Substitutions in a helical minibinder against a bacterial UPF0235 protein

The binder covered a surface of UPF0235 protein HC901_03785 made of several strands and their neighbouring loops, dotted with lysines, arginines and prolines. It was an 80-residue minibinder that lay against this surface with two helices. Every structure and outcome here was computed, and none was measured in a laboratory.

Target sequence: MPPVSCHLEILATPKASRTRVAGWHDGRIKIQIAAPPVDGAANDALLAFLAKTLSLANRQLTLEKGAGGRRKTVLVHGLGLTEALCRLGLPPTGGSVRPES

Starting binder: DEIEILKEILEMLYKIERIMDIIQWIIIKRFRERNPGDEEAIEEFDERLDEISDYLMKPLEDDIDELEERIEELEEEEEQ

Modelled complex:
Amino acid sequence: MPPVSCHLEILATPKASRTRVAGWHDGRIKIQIAAPPVDGAANDALLAFLAKTLSLANRQLTLEKGAGGRRKTVLVHGLGLTEALCRLGLPPTGGSVRPES
Amino acid sequence: DEIEILKEILEMLYKIERIMDIIQWIIIKRFRERNPGDEEAIEEFDERLDEISDYLMKPLEDDIDELEERIEELEEEEEQ
């Protein structure tokens, strides 16, 4: 059986209270992160949150792009995009939301 | 060399984005320090600041997207 994986396109922003999924922002998953945006602390918090929320081991998640910025790409091993979005509480955004016109 | 220049500009835009995140964090942290234990006020301030930050950052996010697309187009043209 081929391994399943997906990429999550994330917009990470600072938050004082707790890490949470805030919804879609311009085609990226907006995640508000309760950690300082320095020295990998925000990146570590993001990956830990995703591991917990997706019920995956930390090694199944790789920060592929965006270590120093808001716009991040996380590679997820062992979970497809549709299921990942479902576990994050998000509707799918792949393809057109208007199937005809 | 056009691609290299555009990549240098893109890296500068990423640095500006990071600086804005640090500023937002500093503002939030100072508000929490001035209002210890008032989690309702902190959450309300956090939400308002996040809305303002989204609005202010939107043009930068658009420029980054546009530049990333342009670089990708140019790299594909070189692969011809």

Each candidate carried two substitutions in the binder and was compared with the parent sequence, meaning the best design up to that point.

1. The predicted effect of D21Q and E47S was to leave binding about as it was. On helix 1, Asp21 had packed against the target's Pro14, Pro37 and Arg70, forming a salt bridge with the arginine. Neutral Gln21 gave up the bridge but hydrogen-bonded to the backbone of target Gly68, possibly an even trade. On helix 2, Glu47 had only grazed target Lys15, so serine had little to lose. The parent sequence was kept.

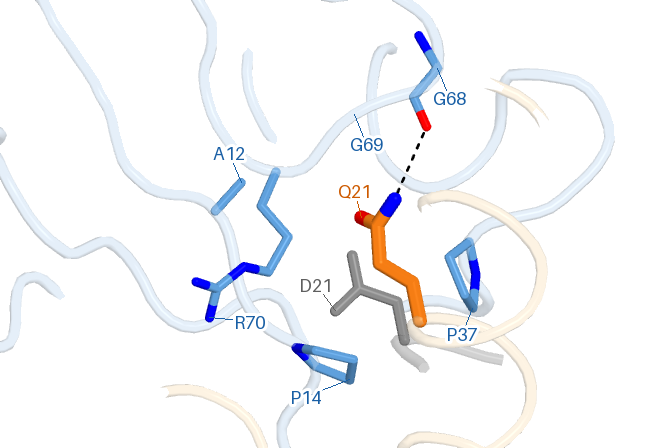
D21Q near target Pro14, Pro37, Gly68 and Arg70, with the old side chain in gray, the new one in orange and target residues in blue. Only one of the repeated predictions is pictured each time, with dashes for its possible hydrogen bonds; some don't hold up in repeat predictions, and the text doesn't count them.

2. E17Y with I64D probably made little difference to binding. Glu17 had rested on target Arg70, whereas Tyr17 only brushed target Gly68, and Asp64 lost the isoleucine's faint contact with target Arg71. The binder's Asp21 lost its bridge to Arg70, but its Glu61 gained one to Arg71, perhaps compensating. Neither substitution was retained.

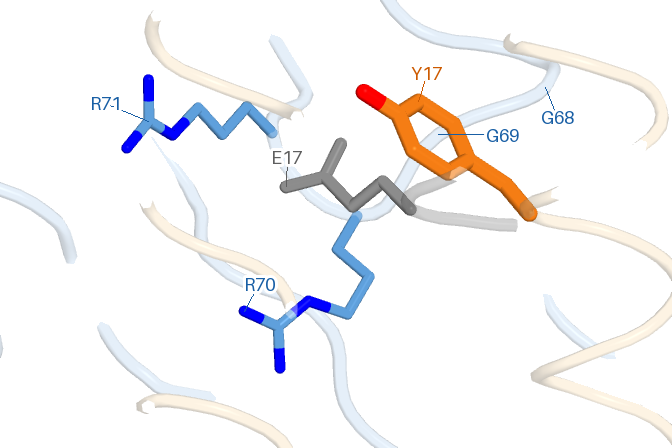
E17Y beside target Gly68, Gly69, Arg70 and Arg71.

3. By prediction, R18G and D46P lowered affinity for the target. The binder's Arg18 had hydrogen-bonded to the backbone of target Gly68, and Asp46 to that of target Ala16. The candidate could not be placed reliably, so its contacts were unknown. Glycine and proline both tend to destabilize helices, and either might have disturbed the binder's shape. The pair was discarded.

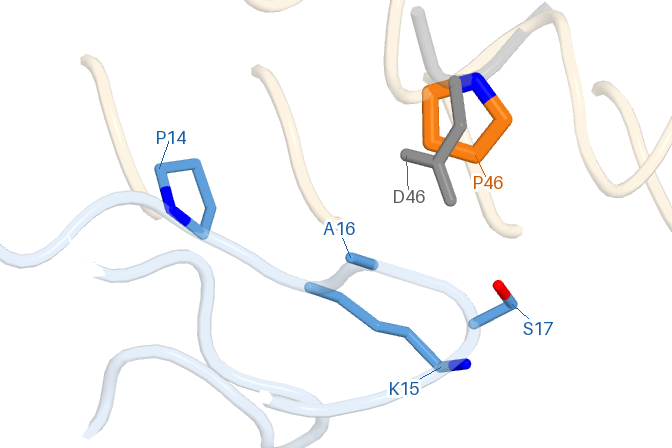
D46P near target Pro14, Lys15, Ala16 and Ser17.

4. R32M with E43Y, compared with the parent sequence, was predicted to roughly preserve affinity. Met32 packed against target Ala16, where the arginine had made a backbone hydrogen bond. Tyr43 gave up the glutamate's salt bridge to target Lys15 and hydrogen bond to target Ser17, suggesting that these were dispensable or offset by a new bridge from binder Glu17 to target Arg71. The parent sequence stayed.

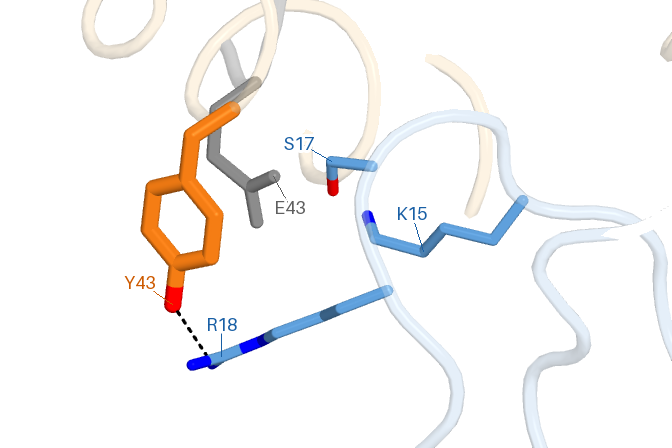
E43Y beside target Lys15, Ser17 and Arg18.

5. The I42H and D50N candidate was expected to keep about the same affinity. Ile42 had scarcely reached target Ala16, and histidine made no lasting contact. Asp50 had hydrogen-bonded to the target's Thr13 and Gln32 and paired with its Lys30. Asparagine, similar in shape but uncharged, kept only the Thr13 bond, which apparently sufficed. Neither substitution went forward.

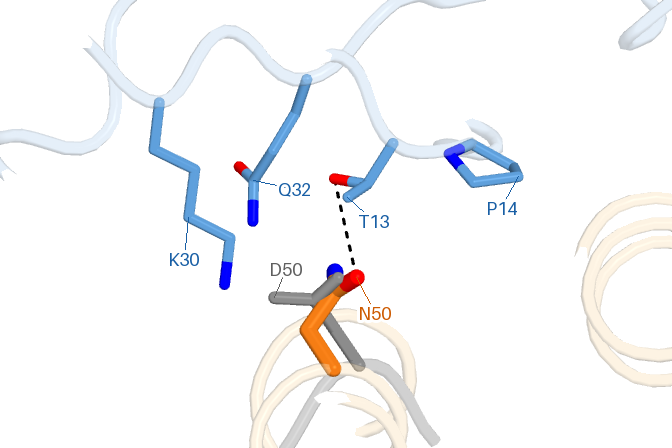
D50N among target Thr13, Pro14, Lys30 and Gln32.

6. Carrying D21E and D54F, the binder was impaired in predicted binding and had no dependable placement. Glutamate lengthened the side chain lying between the target's prolines and Arg70. Phenylalanine removed the charge with which Asp54, beside target His25, had paired with target Lys30. Since the similarly long Gln21 had been tolerated, suspicion fell more on Phe54, though it was not tested alone. Both were dropped.

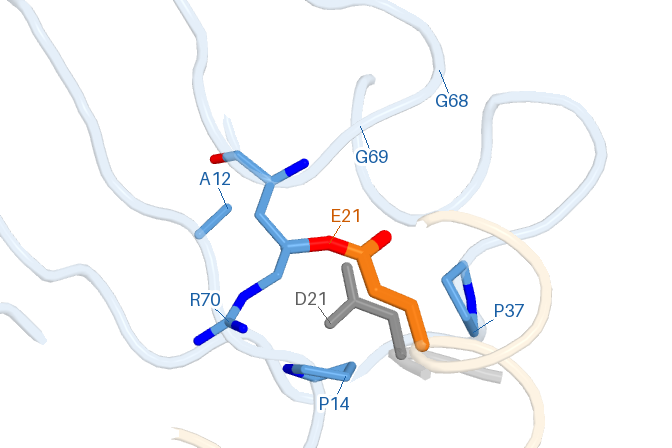
D21E near target Pro14, Pro37, Gly69 and Arg70.

7. What I22Y and D65Q did to modelled binding was leave it essentially unchanged. Tyr22 packed on target Pro37, where isoleucine had touched Val38 in the same loop. Gln65 replaced a salt bridge to target Arg71 with a hydrogen bond and packing, while binder Glu61 picked up a bridge to that arginine. Both positions thus stayed engaged, but the parent sequence was kept.

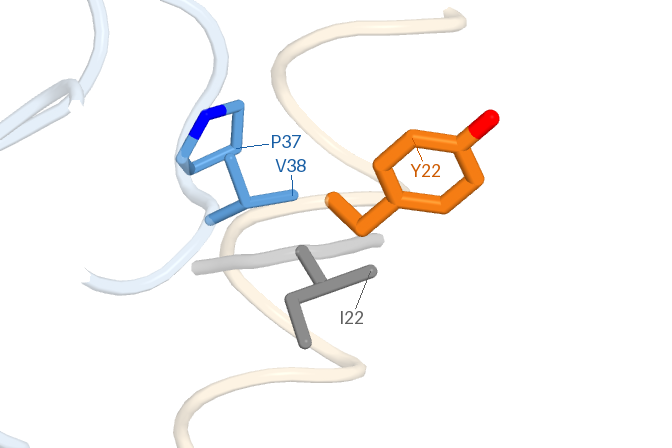
I22Y against target Pro37 and Val38.

8. E17D with S53E probably impaired binding. Both original residues had contacted target Arg70, Glu17 by packing and Ser53 by a hydrogen bond. More negative charge near an arginine might seem attractive, but glutamate needs more room than serine and could have crowded the site. With no trustworthy pose for the candidate, this remained conjecture, and the pair was set aside.

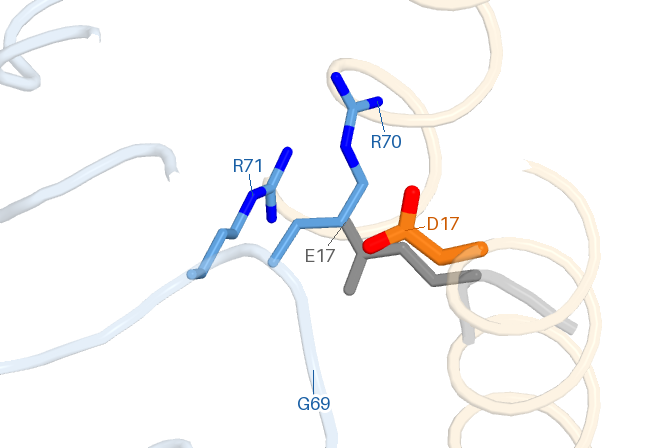
E17D near target Gly69, Arg70 and Arg71.

9. According to the prediction, D21Y and E61R reduced affinity, and no reliable pose emerged. Asp21 and Glu61 had each formed a salt bridge with target Arg70, and Glu61 had also hydrogen-bonded to target His25. The candidate removed both acids, putting a bulky ring at one site and a positive charge at the other. Crowding or repulsion could explain the loss. Neither was kept.

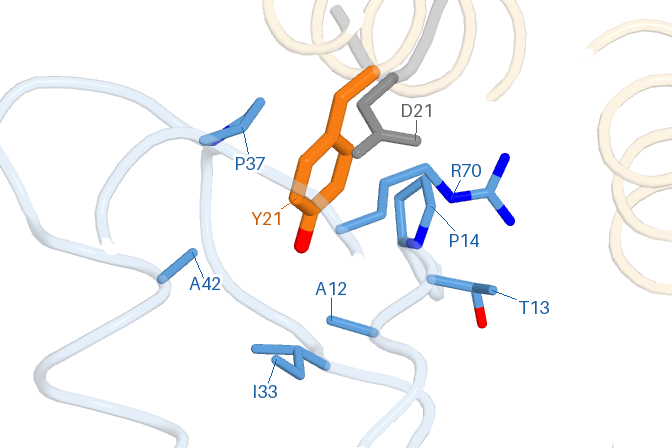
D21Y near target Thr13, Pro14, Ile33, Pro37 and Arg70.

10. Relative to the parent sequence, E61R with D65Y was predicted to weaken binding, again without a dependable pose. The salt bridges from Glu61 to target Arg70 and from Asp65 to target Arg71 could no longer form. Two weaker candidates now shared Arg61, suggesting that a positive charge was poorly suited to these arginines, although a second substitution accompanied it each time. The parent sequence remained.

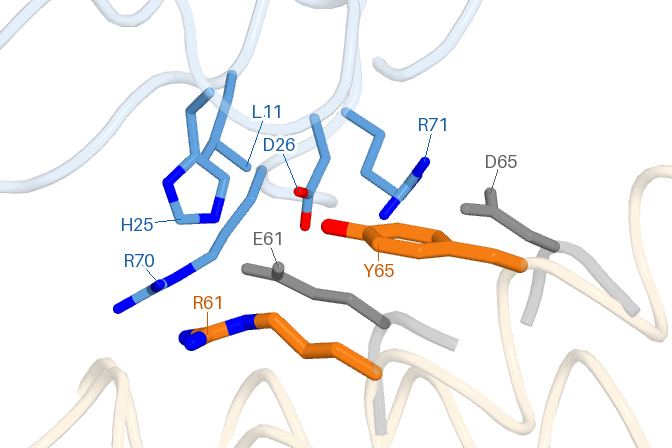
E61R and D65Y, laid onto the earlier design's pose, near target Leu11, His25, Asp26, Arg70 and Arg71.

11. The I22M and W25F candidate was expected to gain affinity. Met22 packed on target Pro37, where isoleucine had met Val38. Phe25 kept the tryptophan's contacts with target Ala35, Pro36 and Pro37 but not Pro14. A smaller ring beside a flexible methionine may have fitted this nonpolar loop more closely, though the contacts showed no obvious gain and neither substitution was isolated. This became the parent sequence.

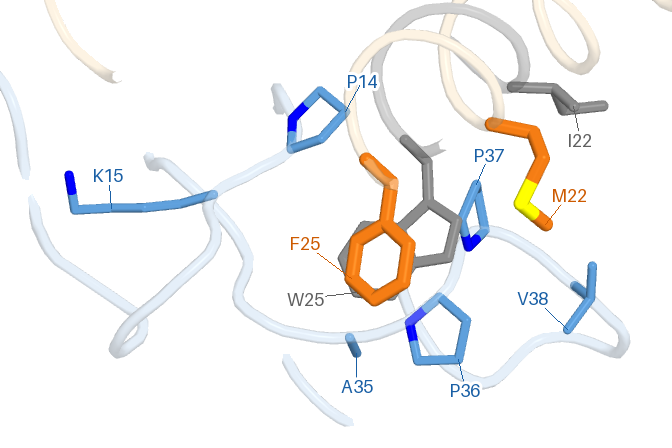
W25F and I22M against target Pro14, Ala35, Pro36, Pro37 and Val38.

12. With E61I and D62T, the binder was about unchanged in predicted binding. In the new parent sequence, Glu61 packed on target Arg70 and Arg71, and isoleucine did likewise. Thr62 lost the aspartate's salt bridge to Arg71, but binder Glu68 formed one instead. Position 61 therefore appeared able to manage without a charge. The substitutions were not carried forward.

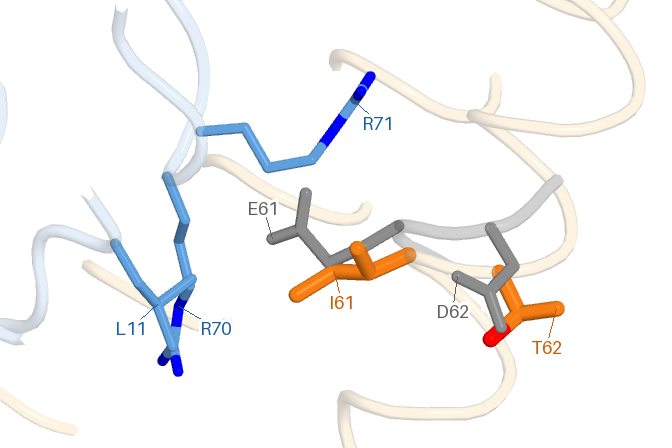
E61I and D62T near target Leu11, Arg70 and Arg71.

13. The computed effect of E61D and E68Q was to strengthen binding greatly. Where Glu61 had only packed, the shorter Asp61 formed a salt bridge with target Arg70 and a backbone hydrogen bond with target Arg71. Gln68 just grazed target Gly66, where glutamate had made no lasting contact. The binder's Asp65 and Glu72 gained bridges to target Arg28 and Lys65, respectively, while its Asp21 and Gln24 let go of Arg70. Helix 2 seemed better seated, plausibly through Asp61, although the substitutions were not separated. Both entered the parent sequence.

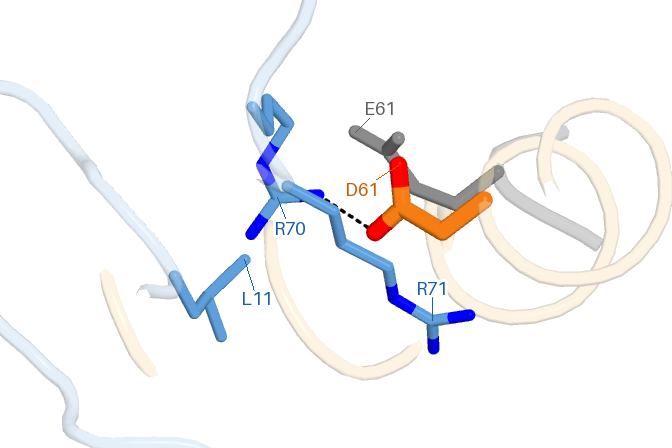
E61D beside target Leu11, Arg70 and Arg71.

14. F25Y with K58A probably weakened binding. Tyr25 packed on target Pro36 and Pro37 just as phenylalanine had, so the contacts revealed no penalty for its hydroxyl. Ala58 removed the lysine's salt bridge to target Asp26, along with its unfavourable closeness to target Arg71. The lost bridge may have outweighed that relief. The pair was rejected.

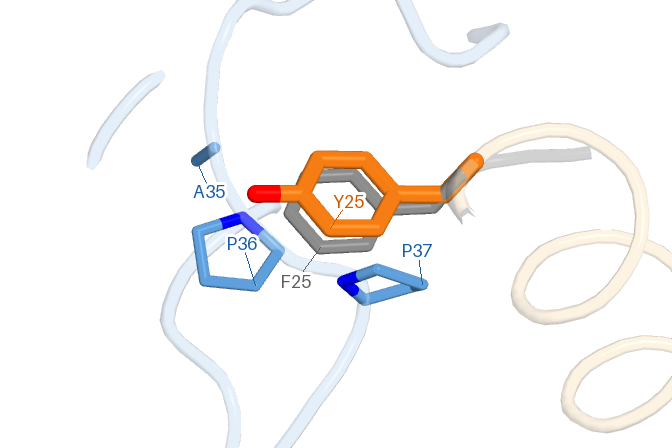
F25Y against target Ala35, Pro36 and Pro37.

15. In the prediction, Q24S and R32N lowered affinity sharply. Gln24 had packed on target Pro14, which serine no longer reached. Position 32 touched target Ala16 only lightly before and after. Hydrogen bonds from binder Asp46 to the target's Ala16 backbone and from Asp50 to its Thr13 also vanished. Shortening residue 24 may have loosened the hold on this whole stretch. The parent sequence was kept.

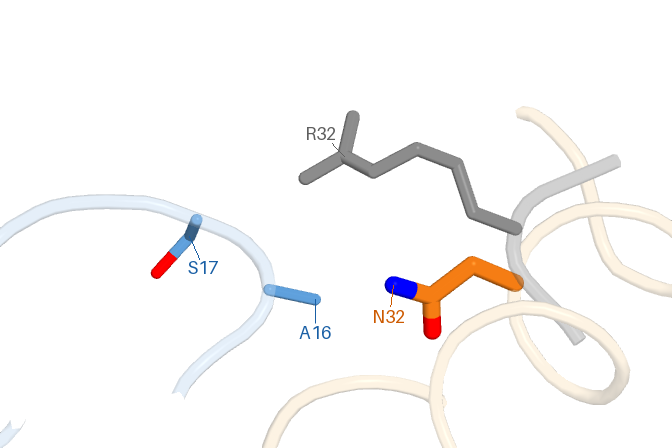
R32N near target Ala16 and Ser17.

16. E17F with K58Y, set against the parent sequence, was predicted to reduce affinity greatly. Phe17 packed on target Gly69 and Arg70 but lost the glutamate's hydrogen bond to the Arg70 backbone. Tyr58 exchanged the salt bridge to target Asp26 for a hydrogen bond and packing. Bridges from binder Glu43 to target Lys15 and from Asp65 to target Arg28 also disappeared, as though the two rings had shifted the binder. Neither was adopted.

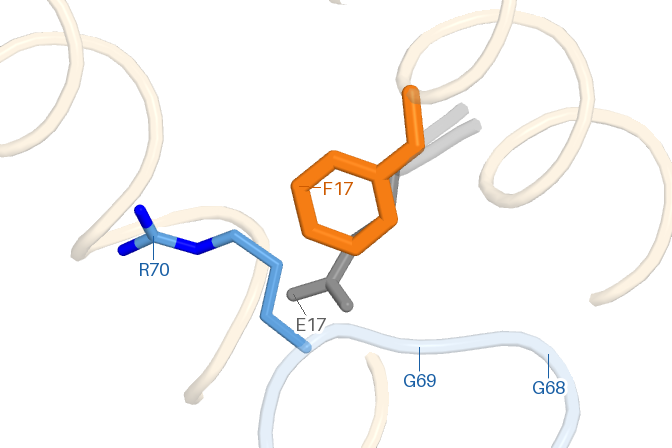
E17F beside target Gly68, Gly69 and Arg70.

17. The E17S and R32E candidate was expected to bind more tightly. Ser17 only skimmed target Gly68, Gly69 and Arg70, giving up the same backbone hydrogen bond, while binder Asp21 regained its packing on Arg70. Glu32, like the arginine, scarcely met target Ala16. These contacts explained little, though the charge reversal may have suited the basic target surface. The pair joined the parent sequence.

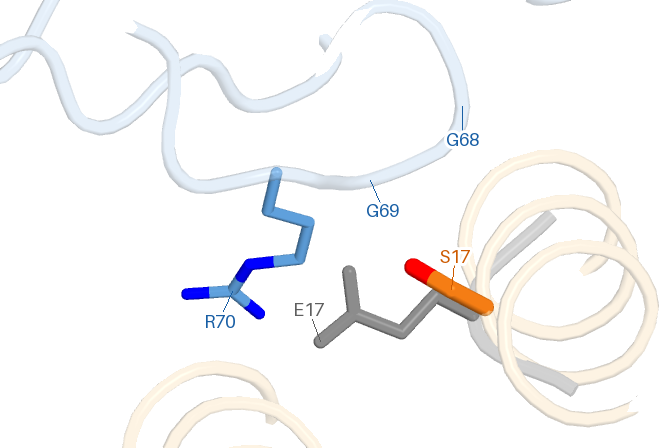
E17S beside target Gly68, Gly69 and Arg70.

18. Bearing D21F and I28F, the binder was weaker in modelled binding. Phe21 reached target Thr13 and Ala42 but left Arg70, and Phe28 spread from target Ala16 onto Pro14 and Lys15. Meanwhile, binder Phe25 lost target Pro37, and Asp46 lost its backbone hydrogen bond to Ala16. The larger rings apparently made contacts at their neighbours' expense, and both were discarded.

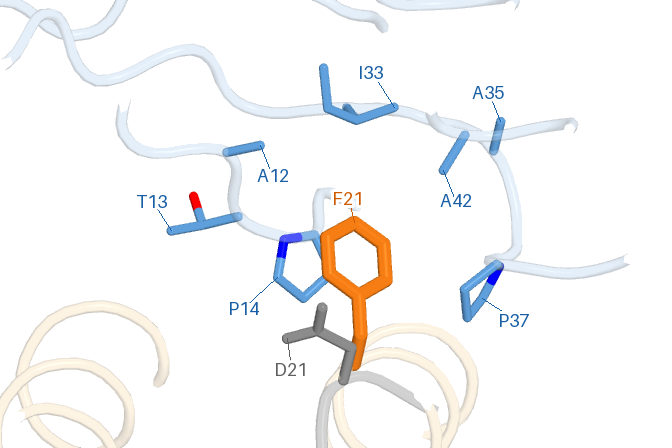
D21F among target Thr13, Pro14, Ile33, Pro37 and Ala42.

The best design was candidate 17, carrying E17S, I22M, W25F, R32E, E61D and E68Q. Its interface was confidently modelled, and its predicted binding was far better than that of the starting binder.

Final binder: DEIEILKEILEMLYKISRIMDMIQFIIIKRFEERNPGDEEAIEEFDERLDEISDYLMKPLDDDIDELQERIEELEEEEEQ

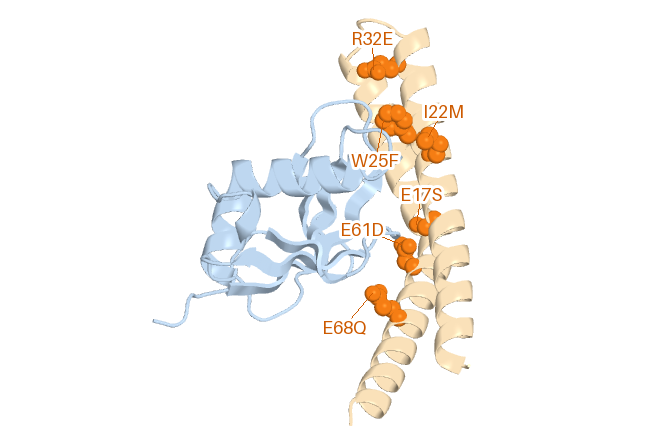
The final complex, with the target in pale blue, the binder in pale orange and side chains that differ from the start as orange spheres.

The predictions favoured a binder with one largely nonpolar contact patch and one acidic one. On helix 1, Met22 and Phe25 covered the target's loop from Ala35 to Val38, Gln24 lay on its Pro14 and Ile28 on its Ala16. A modest polar side chain suited position 21, and the best design had serine at 17 and glutamate at 32.

On helix 2, the predictions favoured acids facing the target's basic residues: Glu43, Asp46 and Glu47 at Lys15, Asp50 and Asp54 at Lys30, and Asp61, Asp62 and Asp65 around Arg70 and Arg71. Several could be neutralized with little effect, but the short Asp61 accompanied the largest gain. Lysine seemed worth keeping at binder position 58, since both candidates replacing it fared worse, even though its bridge to target Asp26 was absent from the final model.

Because substitutions came in pairs, the warnings were inferences. The predictions argued against arginine at binder position 61, aromatic rings at 21, shortening Gln24, adding bulk at 53 or 54, and placing glycine or proline within the contacting helices.